The target is the UPF0102 protein BFN03_05655 from Rhodococcus.

Target sequence: MAARYLTEAGMEIIDRNWRSRYGEVDLIAVEGDWLVFIEVKTRRGLRFGTPAEAVTFSKQRRIRLLAVEWLRDCGRHWSRVRFDVVAIVVGHGPRPQIEHVRDAF

Starting binder sequence: QEEELDEDEDERLEELFEEFAAENPEEIEEYDPDDAEDLYNYAWAFTLYMIQKAASGNLPPEFLEQILENDLILDLVEDYWRRKYR

In silico complex, binder last:
């Protein structure tokens, strides 16, 4: 699961599936001084394409809107903000591949 | 439903764009306004710059929300760049 992977990498998950009228942010986390908004994507099959490419401009715009709304509600200041993708590739093997792309968009 | 900023809001946003450009001169040198991919990349960088300002308390988040909600960022970036660099 993406949340466990990120926690083991040293990130603190502070919100999950945060929703507003603009949509949903999968994970919101803190890594050091970074506030991180995370899109989680799961893929299945034999293709080895770049999982990070799948976040469309429309989806990116929506996630950034959600991030601004979250910042308005939270009432705290943050020195650094970042948008990441976690790609989970599920193949026919016994373990999934997890790729964490920092500053993905 | 408003699609454009008033004169004071536009001036403030243009000042933010000029600050962003001054802090990131390498991106300006590589930007081709006739290349759609460069426009997207540059608008993304400017959007992130503004989100950072909002997060640190140096830009009201409701102002940035207005710009993003009305899908104005690409047009504004192209307009400001062309005004400044032709």
């Amino acid at each position: 699961m993406a949340a466990r992977y990120l926690t083991e990498a040293g990130m603190e998950i502070i919100d999950r599936n945060w929703r507003s009228r603009y949509g949903e942010v999968d994970l919101i986390a803190v890594e050091g001084d970074w506030l991180v908004f995370i899109e989680v994507k799961t893929r299945r099959g034999l293709r080895f394409g770049t999982p990070a490419e799948a976040v469309t401009f429309s989806k990116q715009r929506r996630i950034r809107l959600l991030a601004v709304e979250w910042l308005r509600d939270c009432g705290r200041h943050w020195s650094r903000v970042r948008f990441d993708v976690v790609a989970i590739v599920v193949g026919h093997g016994p373990r999934p591949q997890i790729e964490h792309v920092r500053d993905a968009f | 439903q408003e699609e454009e900023l008033d004169e004071d809001e536009d001036e403030r946003l243009e000042e933010l764009f000029e600050e962003f450009a001054a802090e990131n001169p390498e991106e300006i040198e590589e930007y081709d306004p006739d290349d759609a991919e460069d426009l997207y990349n540059y608008a993304w960088a400017f959007t992130l710059y503004m989100i950072q300002k909002a997060a640190s308390g140096n830009l009201p988040p409701e102002f940035l929300e207005q710009i993003l909600e009305n899908d104005l960022i690409l047009d504004l970036v192209e307009d400001y760049w062309r005004r400044k660099y032709r």

Every structure and every effect on binding described here is predicted by computer, not measured.

Q: What happens when Ile51, in the binder's second helix, is changed to Arg?

A: Predicted binding is far weaker, and the design has no reliable placement on the target. Ile51 rests against the target's Arg64, Val81 and Phe83. Arginine probably fails by bringing a long, charged side chain into a largely hydrophobic site that already has a positive neighbor.

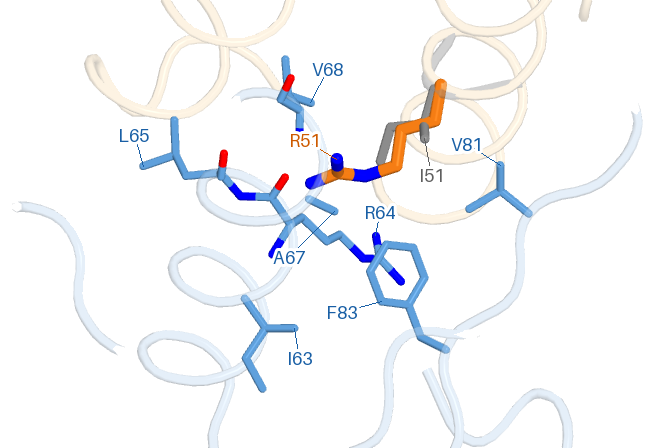
Ile51 to Arg, overlaid on the earlier pose near the target's Arg64, Val81 and Phe83, with the old side chain gray, the new one orange and target residues blue. These views use one predicted model apiece and draw its polar contacts as dashes; a bond that most other predictions lack is treated as absent in the text.

Q: How does Pro61 to Lys, in the binder's third helix, fare?

A: It is far inferior by the score. Pro61 lies against the target's Arg72, whereas the lysine design finds no dependable binding position. Repulsion between the two positive side chains is a plausible cause.

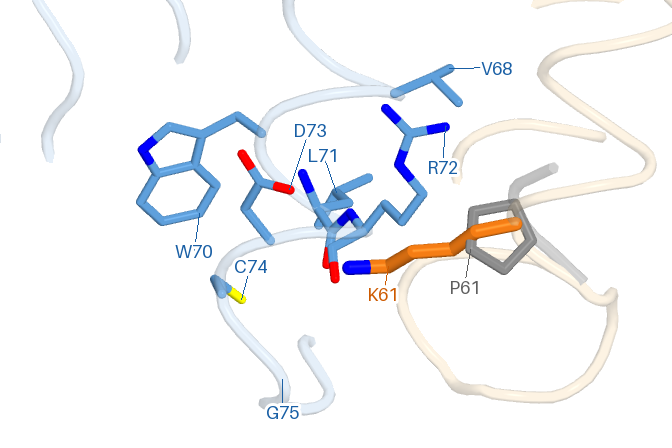
Pro61 to Lys, overlaid on the earlier pose near the target's Leu71 and Arg72.

Q: What comes of pairing Gln52 to Phe with Ser56 to Ala in the second helix?

A: Predicted binding becomes much weaker, with no trustworthy model of the complex. Gln52 leans on the target's Arg80 and hydrogen-bonds to the backbone of its Val81, while Ser56 only grazes the target's His77 and Trp78. Both replacements remove a polar group, and their effects cannot be separated.

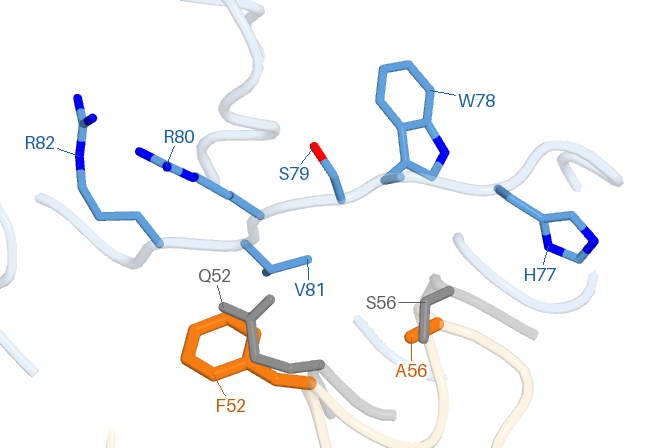
Gln52 to Phe and Ser56 to Ala, overlaid on the earlier pose along the target's His77 to Arg82.

Q: And Gln52 to Tyr on its own?

A: This design is far inferior by the score, and its placement is uncertain. Tyrosine can form hydrogen bonds, but its hydroxyl sits beyond a rigid ring and probably cannot meet the target's Val81 backbone as glutamine's amide does.

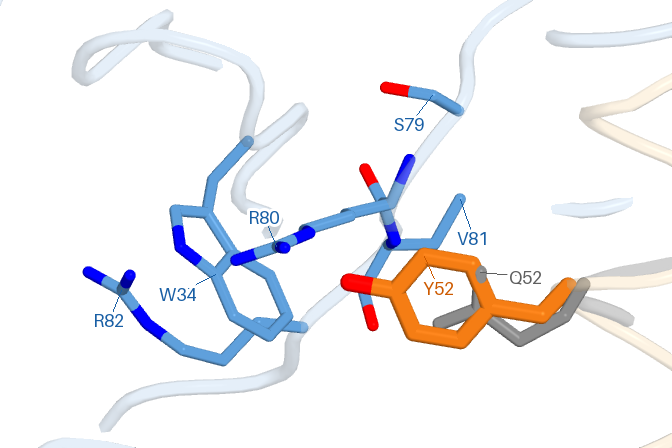
Gln52 to Tyr, overlaid on the earlier pose near the target's Arg80 and Val81.

Q: What does Gln52 to His do?

A: Predicted binding is weaker. Histidine keeps the hydrogen bond to the target's Val81 backbone and rests against that residue, but gives up the contact with Arg80. The binder's Glu65 gains contacts with the target's Arg21 and Tyr22, without making up the difference. The hydrogen bond may preserve the pose, while flexible glutamine fits the surroundings better.

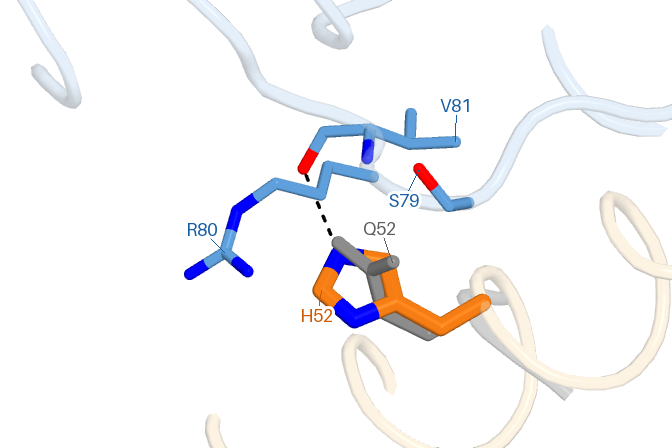
Gln52 to His beside the target's Ser79, Arg80 and Val81.

Q: Does Leu68 to Ile, in the third helix, make a difference?

A: By the score it is about level with the running best, still the starting design. Isoleucine retains the backbone hydrogen bond to the target's Arg61 and the contact with its Leu65, but leaves Arg64. Elsewhere, the binder's Ile51 loses the target's Val81, while its Trp44 and Glu65 gain contacts. Either hydrophobic shape seems acceptable.

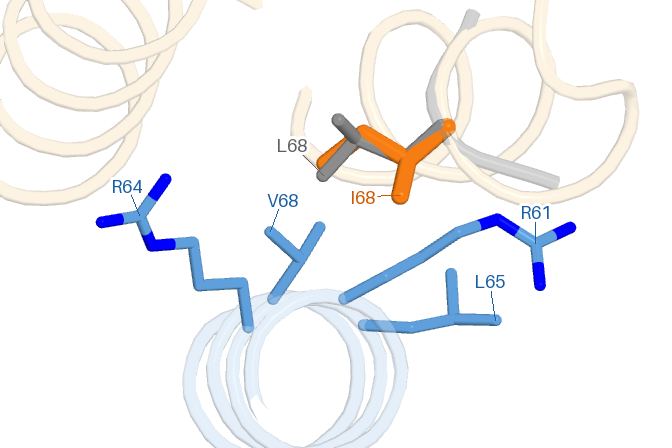
Leu68 to Ile among the target's Arg61, Arg64, Leu65 and Val68.

Q: What is the effect of Ala55 to Gln in the second helix?

A: Much weaker binding is predicted, and no convincing pose emerges. Ala55 nestles against the target's Leu71 and Trp78, close enough for a backbone-to-backbone hydrogen bond with Trp78. A long polar side chain probably suits this snug, nonpolar spot poorly.

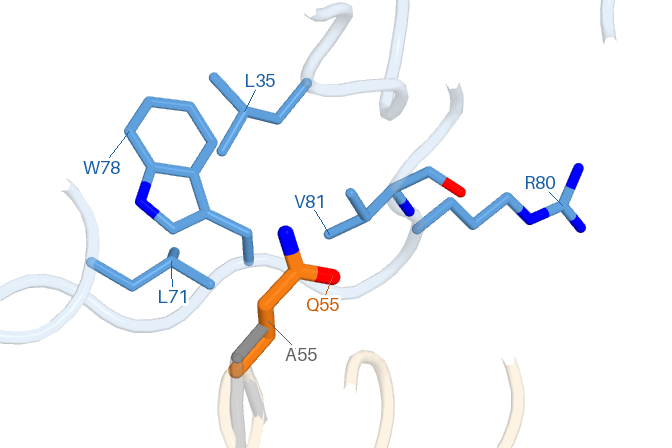
Ala55 to Gln, overlaid on the earlier pose near the target's Leu71, Trp78 and Val81.

Q: What about Ala55 to Ser?

A: The design is inferior by the score. Serine keeps the contact with the target's Leu71 and the backbone bond with Trp78, and adds its own hydrogen bond to that backbone. However, it no longer lies against Trp78, and the binder's Leu68 loses the target's Arg64. The extra bond may not repay the cost of burying a hydroxyl.

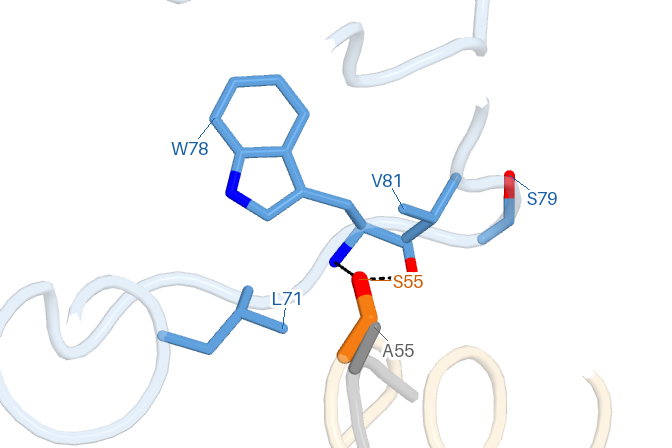
Ala55 to Ser beside the target's Leu71 and Trp78.

Q: How does the second helix respond to Leu48 to Thr?

A: Predicted binding is essentially unchanged. Leucine touches the target's Phe83, while the shorter threonine only brushes its Arg64, and the binder's Trp44 gains a contact with the target's Arg61. Leucine's contact with Phe83 appears dispensable, perhaps because the binder's Ile51 also reaches that ring.

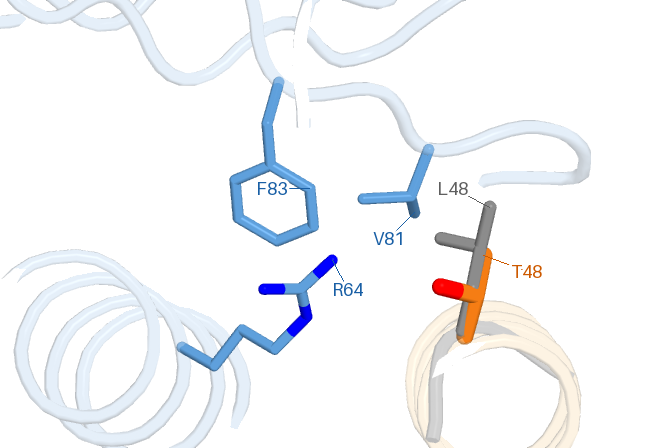
Leu48 to Thr near the target's Arg64, Val81 and Phe83.

Q: What follows from Ala55 to Val together with Glu69 to Lys in the third helix?

A: The pair is far inferior by the score and leaves the binding position unresolved. Valine adds a branch where alanine fits closely against the target's Leu71 and Trp78. Lysine reverses the charge of a glutamate that forms a salt bridge with the target's Arg21 and a hydrogen bond with its Tyr22. Either could be responsible.

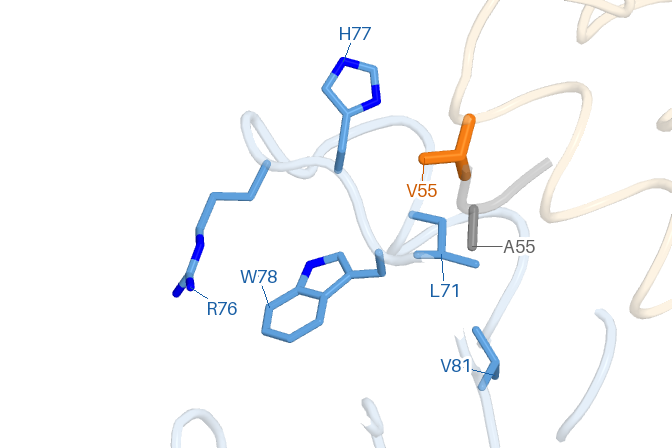
Ala55 to Val, overlaid on the earlier pose near the target's Leu71 and Trp78.

Q: What do Glu27 to Ala, in a binder loop, and Arg83 to Lys, in the fourth helix, bring?

A: They leave predicted binding about where it was. Neither position has a lasting contact with the target before or after, which fits the outcome. The binder's Leu68 slips from the target's Arg64 at no evident cost.

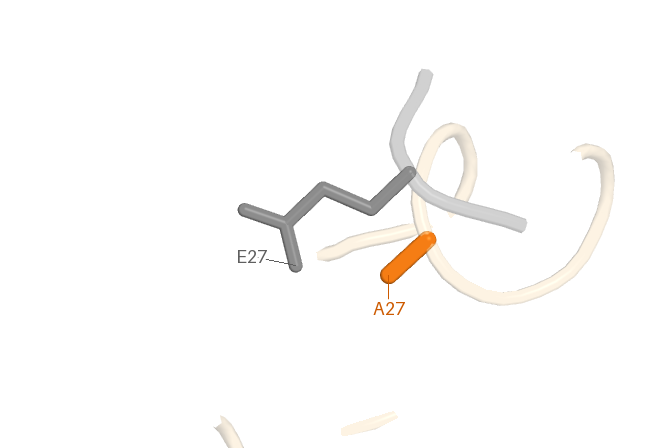
Glu27 to Ala, with no target residue near enough to draw.

Q: How does Glu65 to Arg, in the third helix, turn out?

A: Predicted binding is stronger, and this design becomes the running best. Glutamate forms a salt bridge with the target's Arg72 but sits near its like-charged Glu69. Arginine lies against that glutamate and hydrogen-bonds to the target's Tyr22, while the binder's Glu62 takes over the bridge to Arg72. These gains apparently outweigh the new closeness to the target's positive Arg21 and Arg72, and the loss of contact between the binder's Ala55 and the target's Trp78.

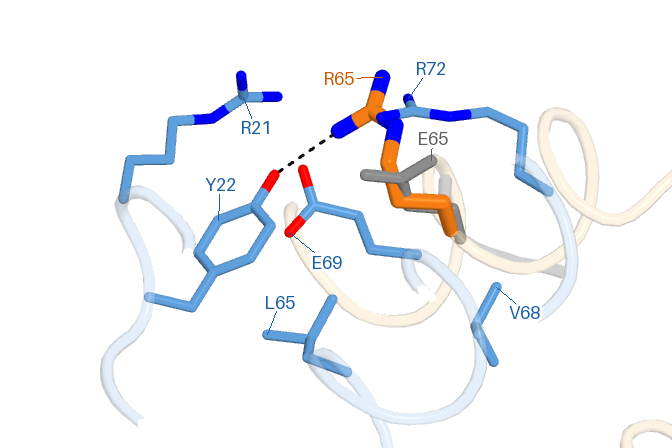
Glu65 to Arg among the target's Arg21, Tyr22, Glu69 and Arg72.

Q: With Arg65 carried forward, what do Pro61 to His and the loop replacement Asp71 to Glu do?

A: The design ties, roughly, with the running best by the score, and neither replacement is kept. Histidine touches the target's Leu71 as well as Arg72, and glutamate preserves aspartate's salt bridge with the target's Arg61. The binder's Ser56 gains a hydrogen bond to the target's Trp78 backbone, but its Glu62 loses the bridge to Arg72 and its Arg65 leaves the target's Glu69. Gains and losses may cancel.

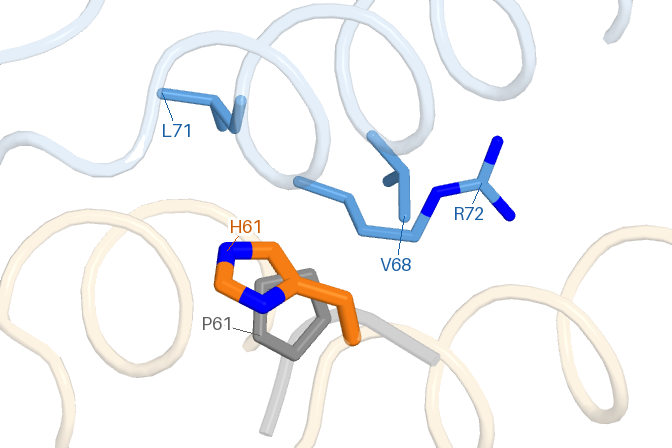
Pro61 to His beside the target's Val68, Leu71 and Arg72.

Q: What does Ile73 to Glu, in the fourth helix, change?

A: It is superior by the score and joins Arg65 in the running best. Neither side chain makes a persistent contact with the target here, so the contacts do not explain the gain.

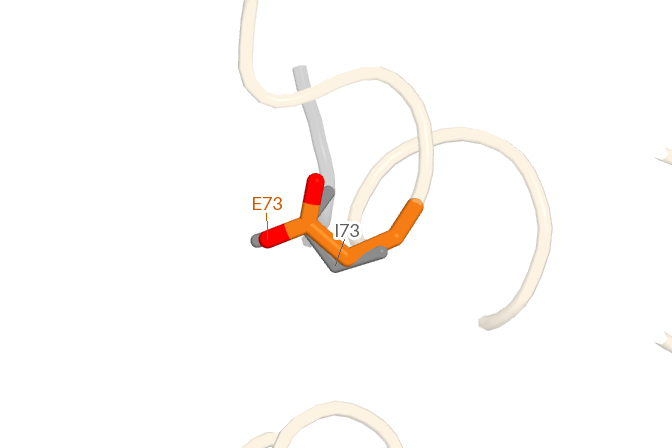
Ile73 to Glu, with no target residue within drawing range.

Q: What happens with Trp44 to Ala, in the second helix, plus Pro61 to His?

A: Stronger binding is predicted, and both replacements enter the running best. Tryptophan spreads across the target's Phe57, Gln60, Arg61 and Arg64, whereas alanine only skims Arg64, which the binder's Thr47 now touches. Histidine again adds the target's Leu71 to the Arg72 contact. Losing the bulky ring may let the helix settle better, but neither replacement is tested alone, so the credit belongs to the pair.

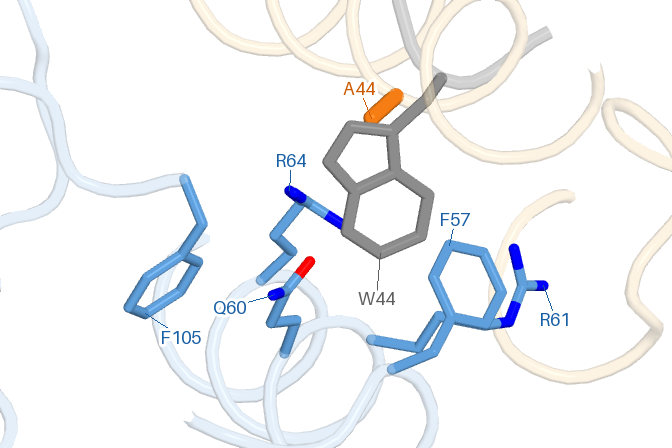
Trp44 to Ala near the target's Phe57, Gln60, Arg61 and Arg64.

Q: How do Thr47 to Ser and Ile51 to Leu, both in the second helix, compare with the running best?

A: Predicted binding hardly moves, and the pair is not adopted. Serine hydrogen-bonds to the target's Arg64, where threonine simply rests against it. Leucine keeps the target's Val68 and Phe83 but trades Arg64 and Val81 for Ala67 and Leu71, as the binder's Ala44, Leu48 and Leu68 pick up Arg64. The site seems to accept another hydrophobic side chain of the same size.

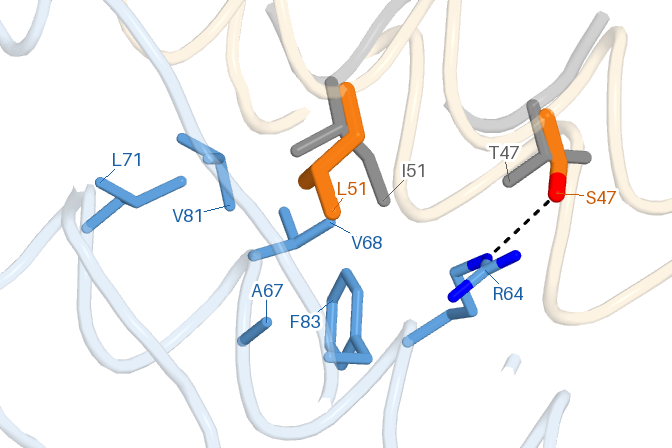
Ile51 to Leu and Thr47 to Ser near the target's Arg64, Val68, Val81 and Phe83.

Q: What is the result of Ala55 to Ile?

A: By the score, it is inferior to the running best. Isoleucine keeps the target's Leu71 and reaches Ser79, Arg80 and Val81, but the backbone bond with Trp78 disappears. The binder's Gln52 also loses its hold on the target's Trp78 and Arg80, and its Ile51 leaves Arg64. The added bulk probably pries the helix from its close fit.

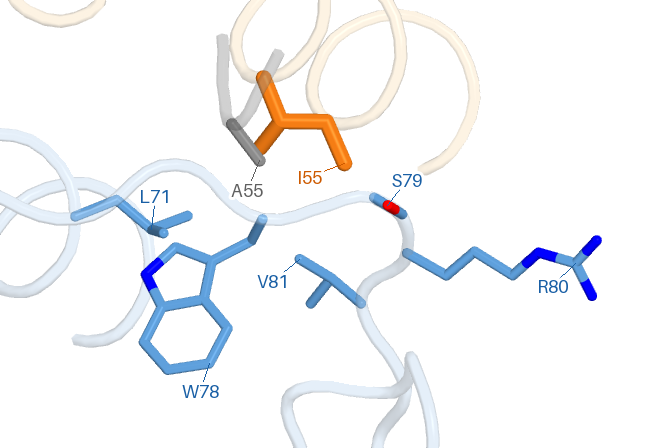
Ala55 to Ile among the target's Leu71, Trp78, Arg80 and Val81.

Q: Where does Ile51 to Gln lead?

A: Predicted binding is much weaker, without a credible docked arrangement. In the running best, isoleucine sits among the target's Arg64, Val68, Val81 and Phe83. Glutamine is uncharged yet fares as badly as arginine, suggesting that the site needs a nonpolar side chain.

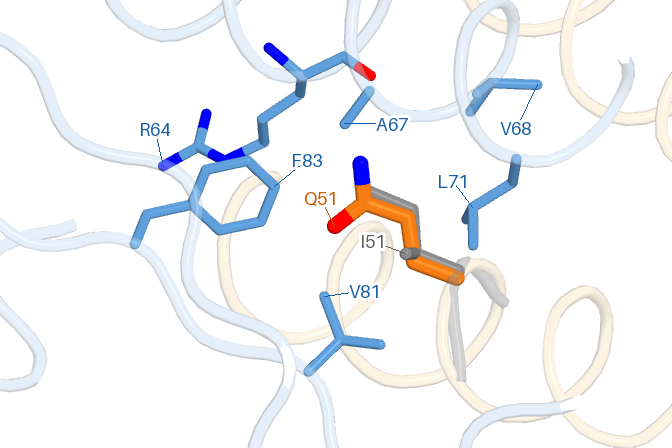
Ile51 to Gln, overlaid on the earlier pose near the target's Val68, Val81 and Phe83.

Q: What about Gln52 to Glu combined with Asp71 to Gly?

A: The combination is far inferior by the score, and its pose cannot be trusted. In the running best, Gln52 hydrogen-bonds to the backbone of the target's Trp78, Ser79 and Val81, and charged glutamate cannot donate such bonds. Glycine removes the salt bridge to the target's Arg61 and may loosen the binder's loop. Either loss, or both, could explain the result.

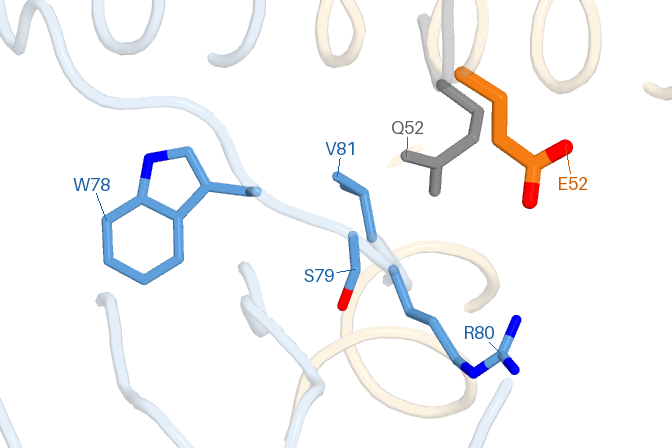
Gln52 to Glu, overlaid on the earlier pose along the target's Trp78 to Val81.

The best design overall carries Trp44 to Ala, Pro61 to His, Glu65 to Arg and Ile73 to Glu. Its predicted binding is far stronger than the starting design's, and its interface is modelled with confidence. In this model, the binder's Glu73 does form a salt bridge with the target's Arg61.

Final binder sequence: QEEELDEDEDERLEELFEEFAAENPEEIEEYDPDDAEDLYNYAAAFTLYMIQKAASGNLPHEFLRQILENDLELDLVEDYWRRKYR

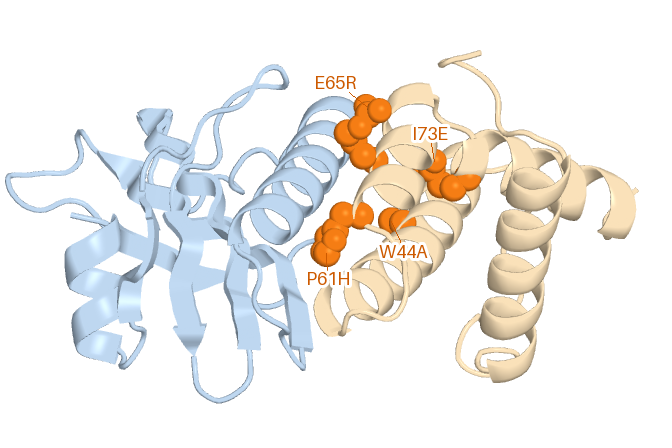
The whole final complex, with the target pale blue, the binder pale orange and the side chains that differ from the start as orange spheres.

For this target, the predictions favor a close-fitting second helix. Binder position 51 needs a hydrophobic side chain, Ile or perhaps Leu, against the target's Val68 and Phe83. Position 52 does best with Gln, which bonds to the target's backbone around Val81, and position 55 with a small, nonpolar Ala beside the target's Leu71. Positions 48 and 68 are more forgiving.

Around this core, the predictions favor Arg65 bonding to the target's Tyr22, and Ala44 together with His61. The best design also sets acidic side chains against the target's arginines, with Glu62 facing Arg72, and Asp71 and Glu73 facing Arg61. The replacements to avoid are polar or charged ones at binder position 51, aromatic ones at 52, larger or polar ones at 55, and lysine at 61.